# Substitutions in a minibinder against a Streptomyces Ig-like domain-containing protein

Target: MVLLLAAALLAWQQLPSAELAVTEVTVTVHPDELGCDGTAEVIAVVLTNGAAGSLRYRWLRSDGTDSGELRERVRAGQREVRLPLLWRFHGTGTHRARAMLDLEPGRRSASTTFTYRCR

Starting binder: GVFIYRKNLKSLVKVMDFIAKKMGVDPNDLQQIKIRPSKSGKHPKGYKLSPKGKDEEEVDKQIKKLFKEFIEEMKNDPDFDISDVELEEEDD

Predicted complex (target, then binder):
């Protein structure tokens, strides 16, 4: 009994700390069709394994702009992170737009599309 | 950090437009880096702003100041309900 408990404690101490890992990424937008001077609220829901760490990411827009590198701290026990992008549109016309999240642990990406329509 | 909470998207956009104008940046460059529910439960979403290429500590000070200015200006606007937005500081 005592020897088995000691071995279990030693094995526990030898386990490496879990590294932050992304298990799922979903990107949604609201609304999926904008009128004149509308704002798209794009939200990425990132699921993780509960490890602490730093989540590095970048938003890419179909108009050729990007956010630059951004970082979000993830606490131990935290399994969900929500990352926003608010995207304003102006002018007349009809455009199909895409917002893409590039995410660093695991080189993950996810995107969503929406339509701006202003007559 | 500093979070701006909103009852609806329209009220947040008005705050963001004011802040962007005062900071001299395009509203689409006034990035949001985090969403969380309000601690009070009054508003569904709070946003931490991060203008591209600026220091986080200095930005937090500017956002706090500009939010106060926004509220003072909007008190004189009968079409805007100042209770539709709220600023909260994160204790760190």
């Amino acid at each position: 009994m005592v020897l088995l408990l000691a071995a279990a404690l030693l094995a526990w101490q030898q386990l490496p700390s879990a590294e932050l890992a992304v298990t799922e990424v979903t990107v949604t937008v609201h609304p999926d069709e904008l009128g004149c001077d509308g704002t798209a609220e794009v939200i990425a829901v990132v699921l993780t394994n509960g490890a602490a760490g730093s989540l590095r990411y970048r938003w890419l827009r179909s108009d050729g702009t990007d956010s630059g590198e951004l970082r979000e701290r993830v606490r131990a026990g935290q399994r969900e992170v929500r990352l926003p992008l608010l995207w304003r549109f102006h002018g007349t016309g009809t455009h199909r737009a895409r917002a893409m999240l590039d995410l660093e642990p695991g080189r993950r990406s996810a995107s969503t599309t929406f339509t701006y329509r202003c007559r | 950090g500093v979070f701006i909470y909103r009852k609806n998207l329209k009220s947040l956009v008005k705050v963001m437009d004011f802040i962007a104008k005062k900071m001299g940046v395009d509203p689409n460059d006034l990035q949001q880096i985090k969403i969380r529910p309000s601690k009070s439960g009054k508003h569904p979403k709070g946003y931490k702003l991060s203008p591209k290429g600026k220091d986080e500590e200095e930005v937090d000070k500017q956002i706090k100041k500009l939010f106060k200015e926004f509220i003072e200006e909007m008190k004189n606007d009968p079409d805007f309900d100042i209770s539709d937005v709220e600023l909260e500081e994160e204790d760190d």

All structures here are modeled, and every effect on binding is a prediction drawn from them rather than a measurement.

1. Is the binder mutant L9Y+V13W+N28D predicted to be better than, worse than or tied with its parent, here the starting design? Worse. In the parent, helix residues L9 and V13 rest against target T39, L86 and R88, while loop residue N28 hydrogen-bonds to target R61 and the R88 backbone. The mutant cannot be placed reliably on the target. Aromatic rings may crowd the helix face, but N28D could also be responsible.

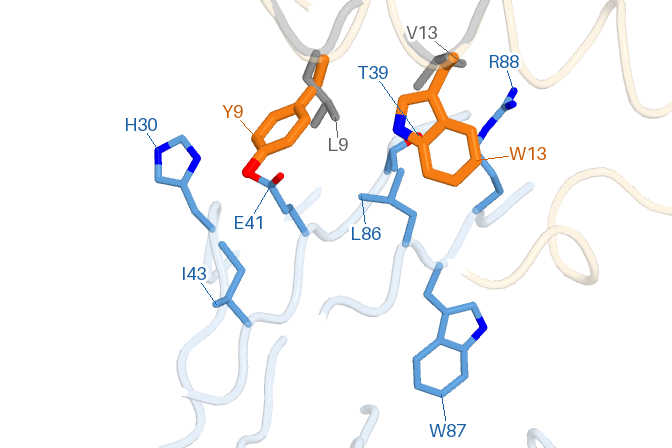
L9Y and V13W, laid onto the parent's pose near target T39, L86 and R88, with old side chains gray, new ones orange and target residues blue. Each close-up shows one of several predicted models, with close polar atoms joined by dashes; only those that persist from model to model count as bonds in the text.

2. Is Q31T+I33F expected to bind more strongly or more weakly than the parent? Neither; it is about equivalent. On the binder's second strand, T31 only grazes target S67, losing its hydrogen bond, and F33 gives up target Y57 and L70. The binder shifts, pulling its Q32 off target P84 and L86. These losses leave the tie unexplained.

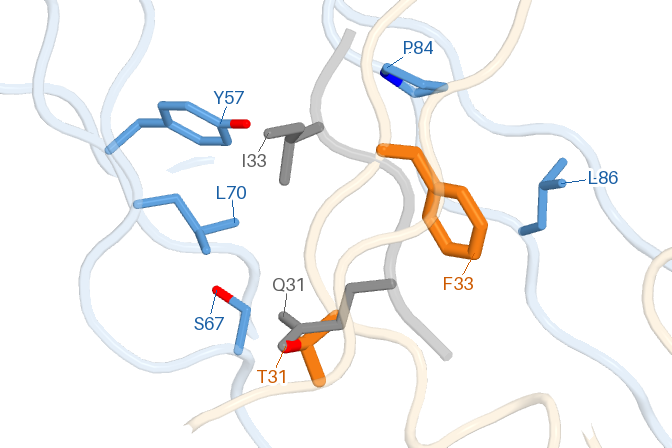
Q31T and I33F with target Y57, S67 and L70.

3. What is the call on I33A+P51L: keep, cut or indifferent? Keep; predicted binding improves, and this mutant becomes the parent. A33 leaves target L70 but retains the backbone hydrogen bond to target Y57, which needs no large side chain. Loop position 51 makes no lasting contact either way, while binder K52 trades a hydrogen bond to target D66 for packing on G68. No contact clearly accounts for the gain.

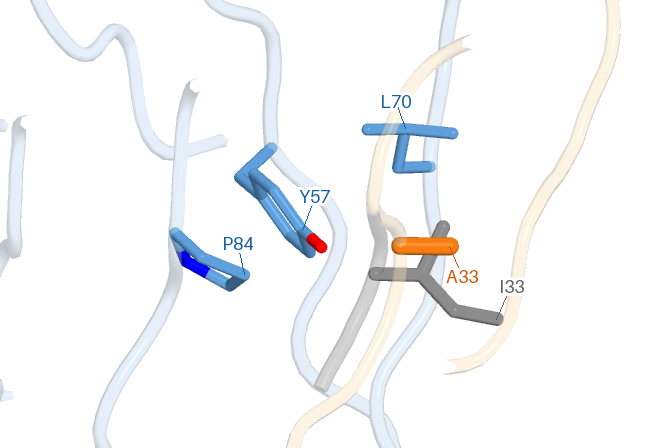
I33A with target Y57, L70 and P84.

4. If you tried D17E+P27V, what would you anticipate for binding? A predicted improvement, and both substitutions carry forward. On the helix, E17 keeps the salt bridge to target R88 and also packs against it, plausibly thanks to its longer reach. Loop residue V27 touches R88 as proline did, and binder V13 replaces M16 against that arginine.

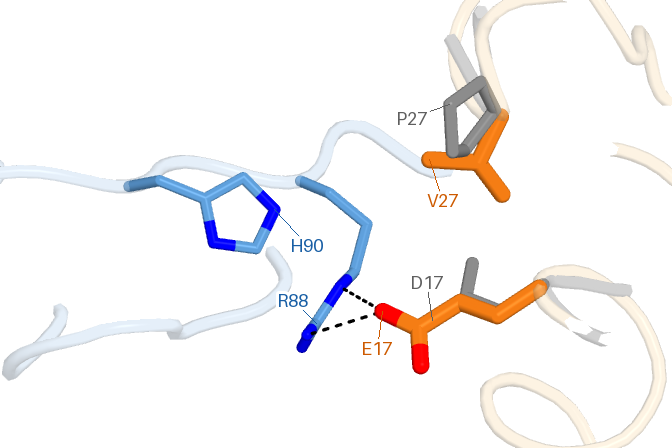
D17E and P27V with target R88 and H90.

5. Would swapping in L9V+I35A be an upgrade for binding? No, the models make it a wash. V9 only brushes target T39 and L86, where leucine packed, and strand residue A35 no longer reaches target P84. Binder M16, Q32 and A33 also lose contacts, so the tie suggests some slack in this packing.

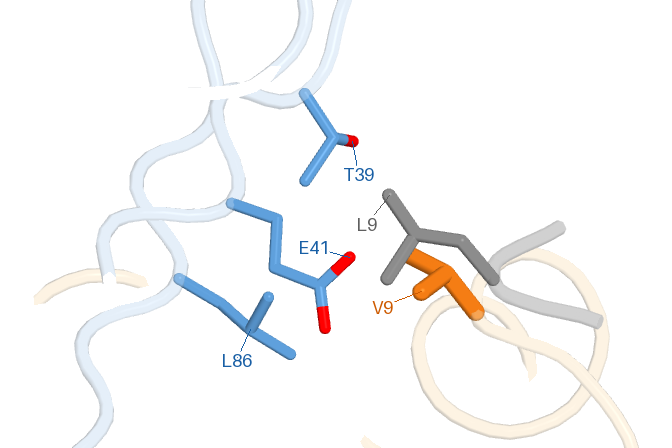
L9V with target T39, E41 and L86.

6. Suppose N28K+K52L were introduced. What would happen to binding? It is predicted to weaken greatly. K28 finds a salt bridge with target D63 but abandons the hydrogen bonds to target R61 and R88, and binder V27 leaves R88. L52 still touches target G68 but loses S67 and the salt bridge to D66. Either loop's lost polar contacts could explain the drop.

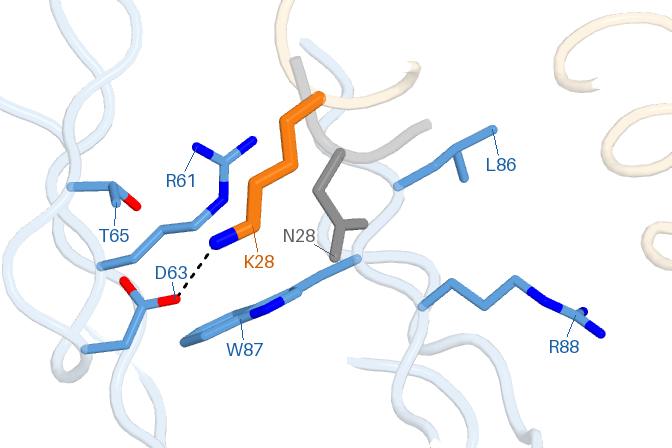
N28K with target R61, D63 and R88.

7. Does Q32Y+Y47H come out better, worse or tied in predicted binding? Tied. Y32 loses the hydrogen bond to the target L86 backbone but lies across P84, L85 and L86. On the third strand, H47 lets go of target E41 and P84. The broad ring at 32 may offset these losses.

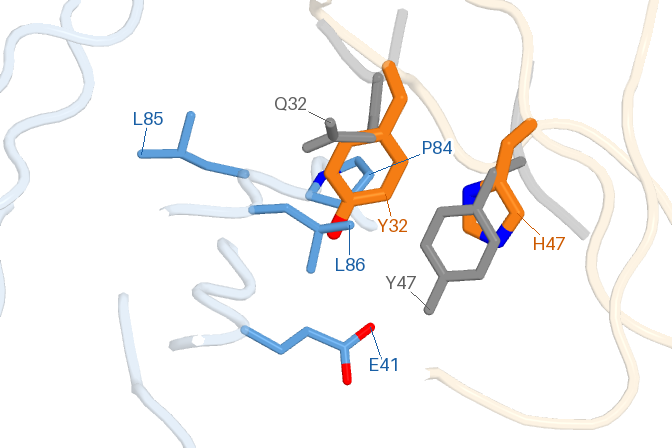
Q32Y and Y47H with target E41, P84, L85 and L86.

8. Is R6K+I35V modeled as a stronger or a weaker binder than the parent? Neither. On the first strand, K6 scarcely reaches target E41, with which arginine formed a salt bridge, while V35 still packs on target P84. That salt bridge appears dispensable.

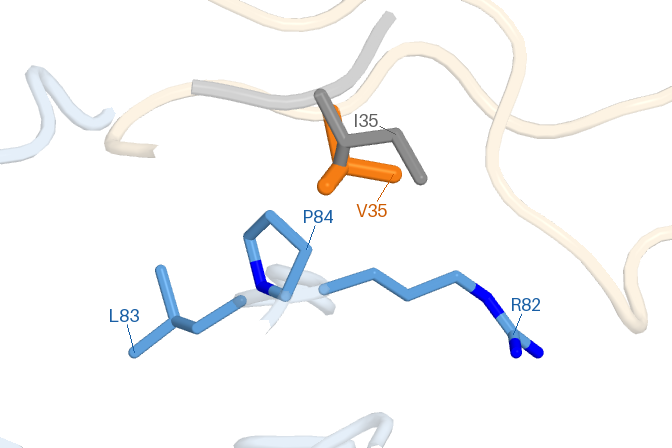
I35V with target R82, L83 and P84.

9. Keep, cut or indifferent on E17D+I35K? Cut; predicted binding worsens sharply. D17 keeps the salt bridge to target R88 but stops packing against it. K35 leaves target P84 for I43 and a salt bridge with E41, while binder L9 and Q32 lose their packing on target L86. A charge at 35 may pull the interface out of its fit, though the shorter acid may contribute.

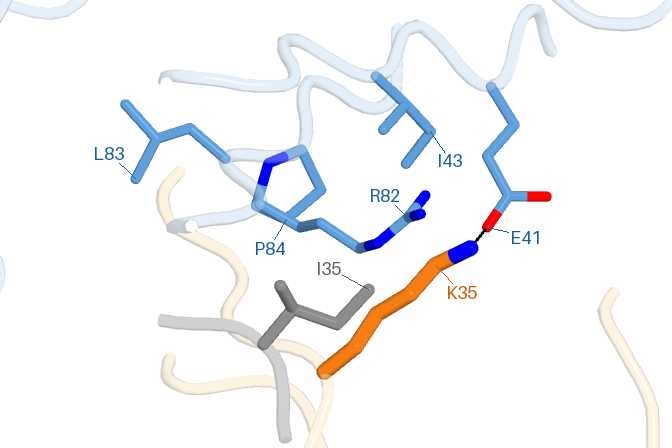
I35K with target E41, I43 and P84.

10. What would you expect for binding from Q31A+Y47F? Essentially no predicted change. A31 loses touch with target S67. Without a hydroxyl, F47 cannot hydrogen-bond to target E41, but its ring covers both P84 and L86. Neither polar group seems essential in this parent.

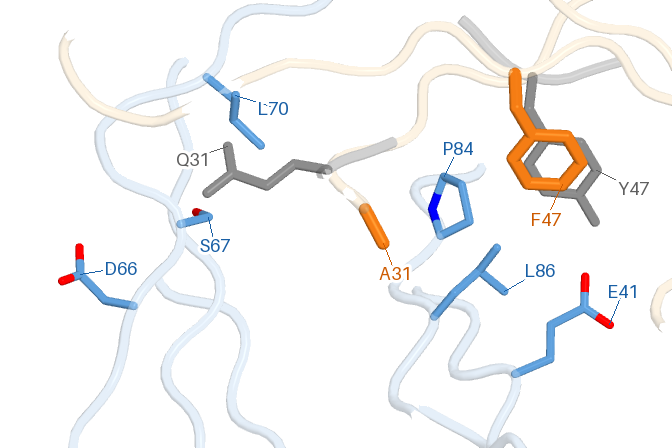
Q31A and Y47F with target E41, S67, P84 and L86.

11. Suppose someone swapped in I35Y+H43F. Would binding get an upgrade? Yes, a predicted upgrade, making this the new parent. Y35 extends from target P84 to R82, where a ring can lie along the arginine side chain, although binder M16 loses target L86. Binder loop position 43 has no stable target contact before or after, but an indirect effect of F43 remains possible.

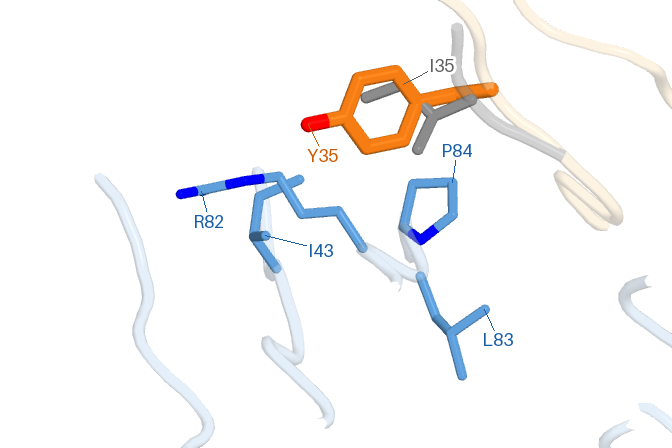
I35Y with target R82 and P84.

12. What would L9E+E17L+A33W do to binding? The prediction is a steep decline, with no dependable pose. E9 puts a charge where leucine packed on target T39 and L86, L17 cannot form the salt bridge to target R88, and W33 adds bulk where alanine's backbone bonded to target Y57. Any of these could be at fault.

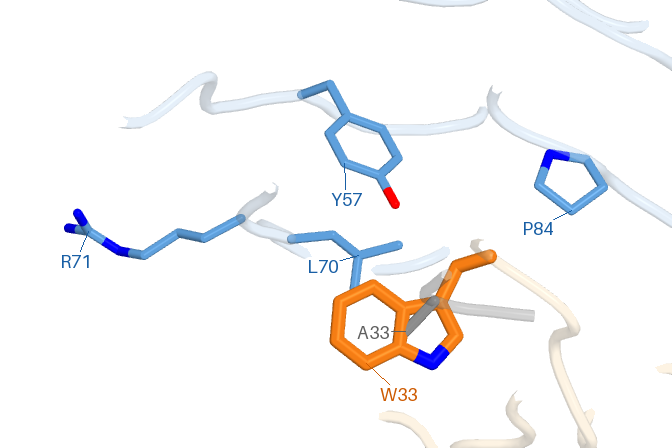
A33W with target Y57, L70 and P84.

13. Better, worse or a tie for K34D+Y35L? Far worse in predicted binding. Strand residue K34 packed against target E72; D34 gains a backbone hydrogen bond there but brings like charges together. L35 still contacts target R82 and P84, so repulsion is the likelier cause. Binder Q32 also loses target P84, and A33 its bond to target Y57.

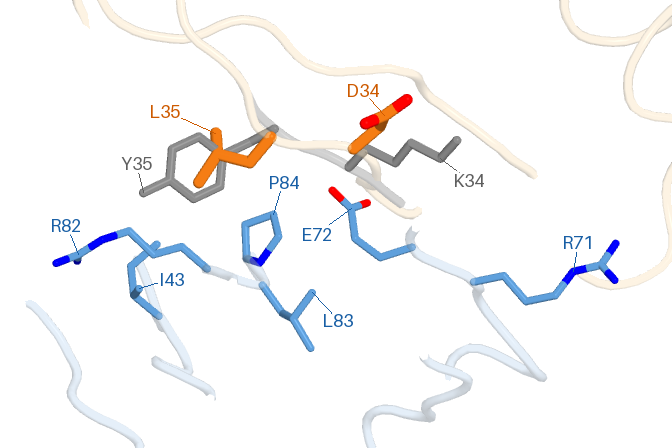
K34D and Y35L with target E72, R82 and P84.

14. Should Y35W+R36K bind more strongly or more weakly than the parent? More weakly, the models predict. W35 covers target R82 and P84 as tyrosine did, but K36 loses the salt bridge that arginine made from the second strand to target E72. That loss is a plausible cause, though tryptophan's bulk may also matter.

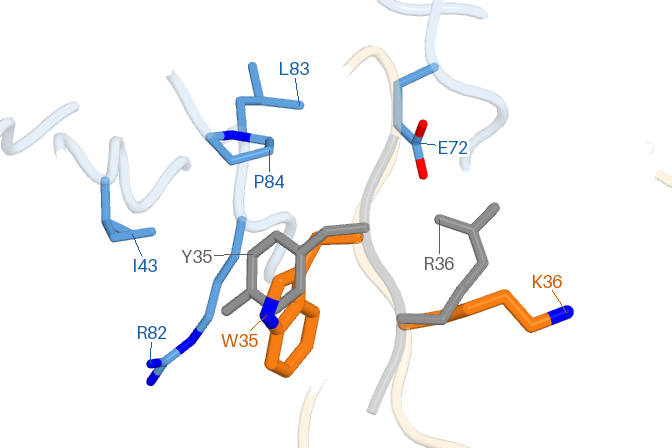
Y35W and R36K with target E72, R82 and P84.

15. What is your call on R6F+K34P+Y35I: keep, cut or indifferent? Keep; computed binding improves, and all three carry forward. F6 drops the salt bridge to target E41, P34 packs on target E72, and I35 holds R82 and P84, so that contact needs no ring. Binder A33 loses its bond to target Y57, but binder M16, E17 and Q31 regain contacts with target L86, R88 and S67, respectively. Proline may stiffen the backbone helpfully, though its effect is not isolated.

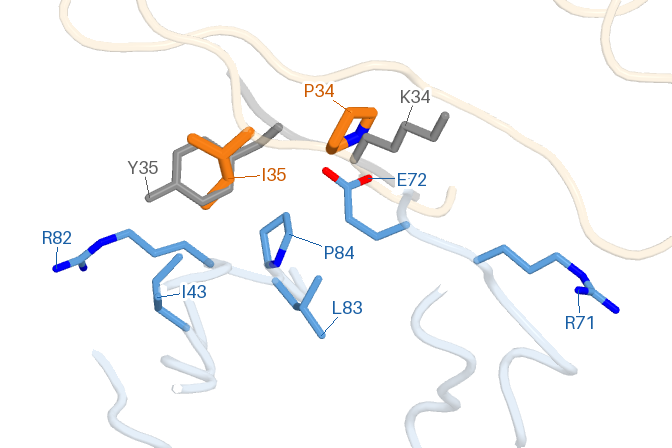
K34P and Y35I with target E72, R82 and P84.

16. If you tried Q32S+Y47F, what outcome would you anticipate? A large predicted decline. The short S32 still touches target L86 but loses P84 and the hydrogen bond to the L86 backbone. F47 keeps its packing without the bond to target E41, and binder Q31 loses its hydrogen bond to target S67. Since Y47F was tolerated in an earlier parent, Q32S is the likelier cause.

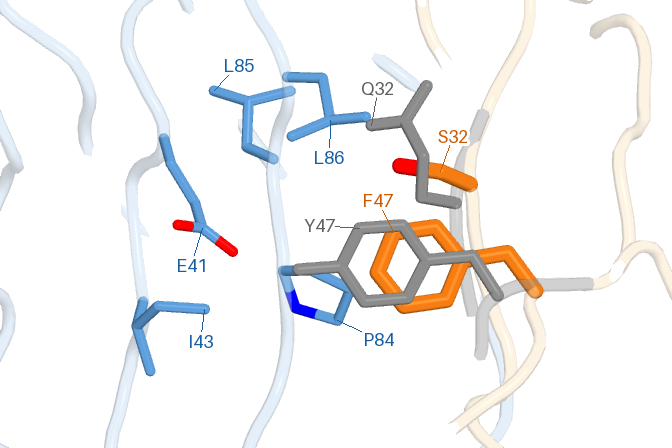
Q32S and Y47F with target E41, P84 and L86.

The best design is mutant 15, predicted to bind far better than the start, with a confidently modeled interface. It carries R6F+D17E+P27V+I33A+K34P+H43F+P51L, with position 35 back at isoleucine.

Final binder: GVFIYFKNLKSLVKVMEFIAKKMGVDVNDLQQAPIRPSKSGKFPKGYKLSLKGKDEEEVDKQIKKLFKEFIEEMKNDPDFDISDVELEEEDD

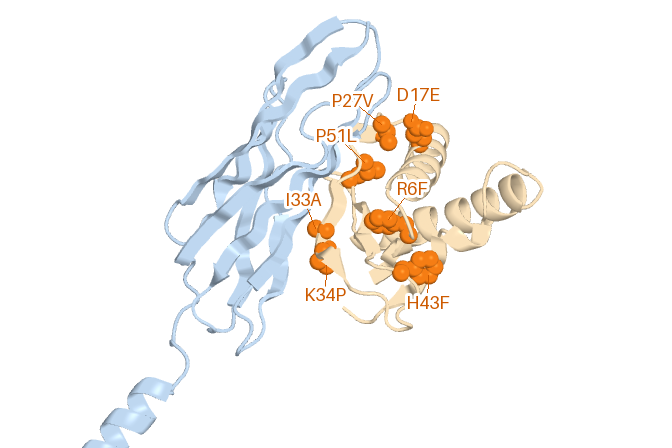
The final complex, with the target pale blue, the binder pale orange and side chains that differ from the start as orange spheres.

The predictions favor a binder that covers target T39, P84 and L86 with mostly nonpolar side chains: L9, V13 and M16 on the helix, an uncharged residue such as isoleucine at 35, and a ring at 47. Position 32 appears to need enough length to span target P84 and L86, as glutamine or tyrosine does. Around target R88, the models favor binder E17 for its salt bridge, V27 for packing and N28 for hydrogen bonds. Beside target E72 they favor P34 and R36, with alanine sufficient at 33 and K52 retained near target D66.

Because every substitution was tested in combination, the warnings are inferences. The predictions argue against an acid at binder position 34, lysine at 35, serine at 32, replacing N28 or R36, and large rings or a charge on the nonpolar face of the helix.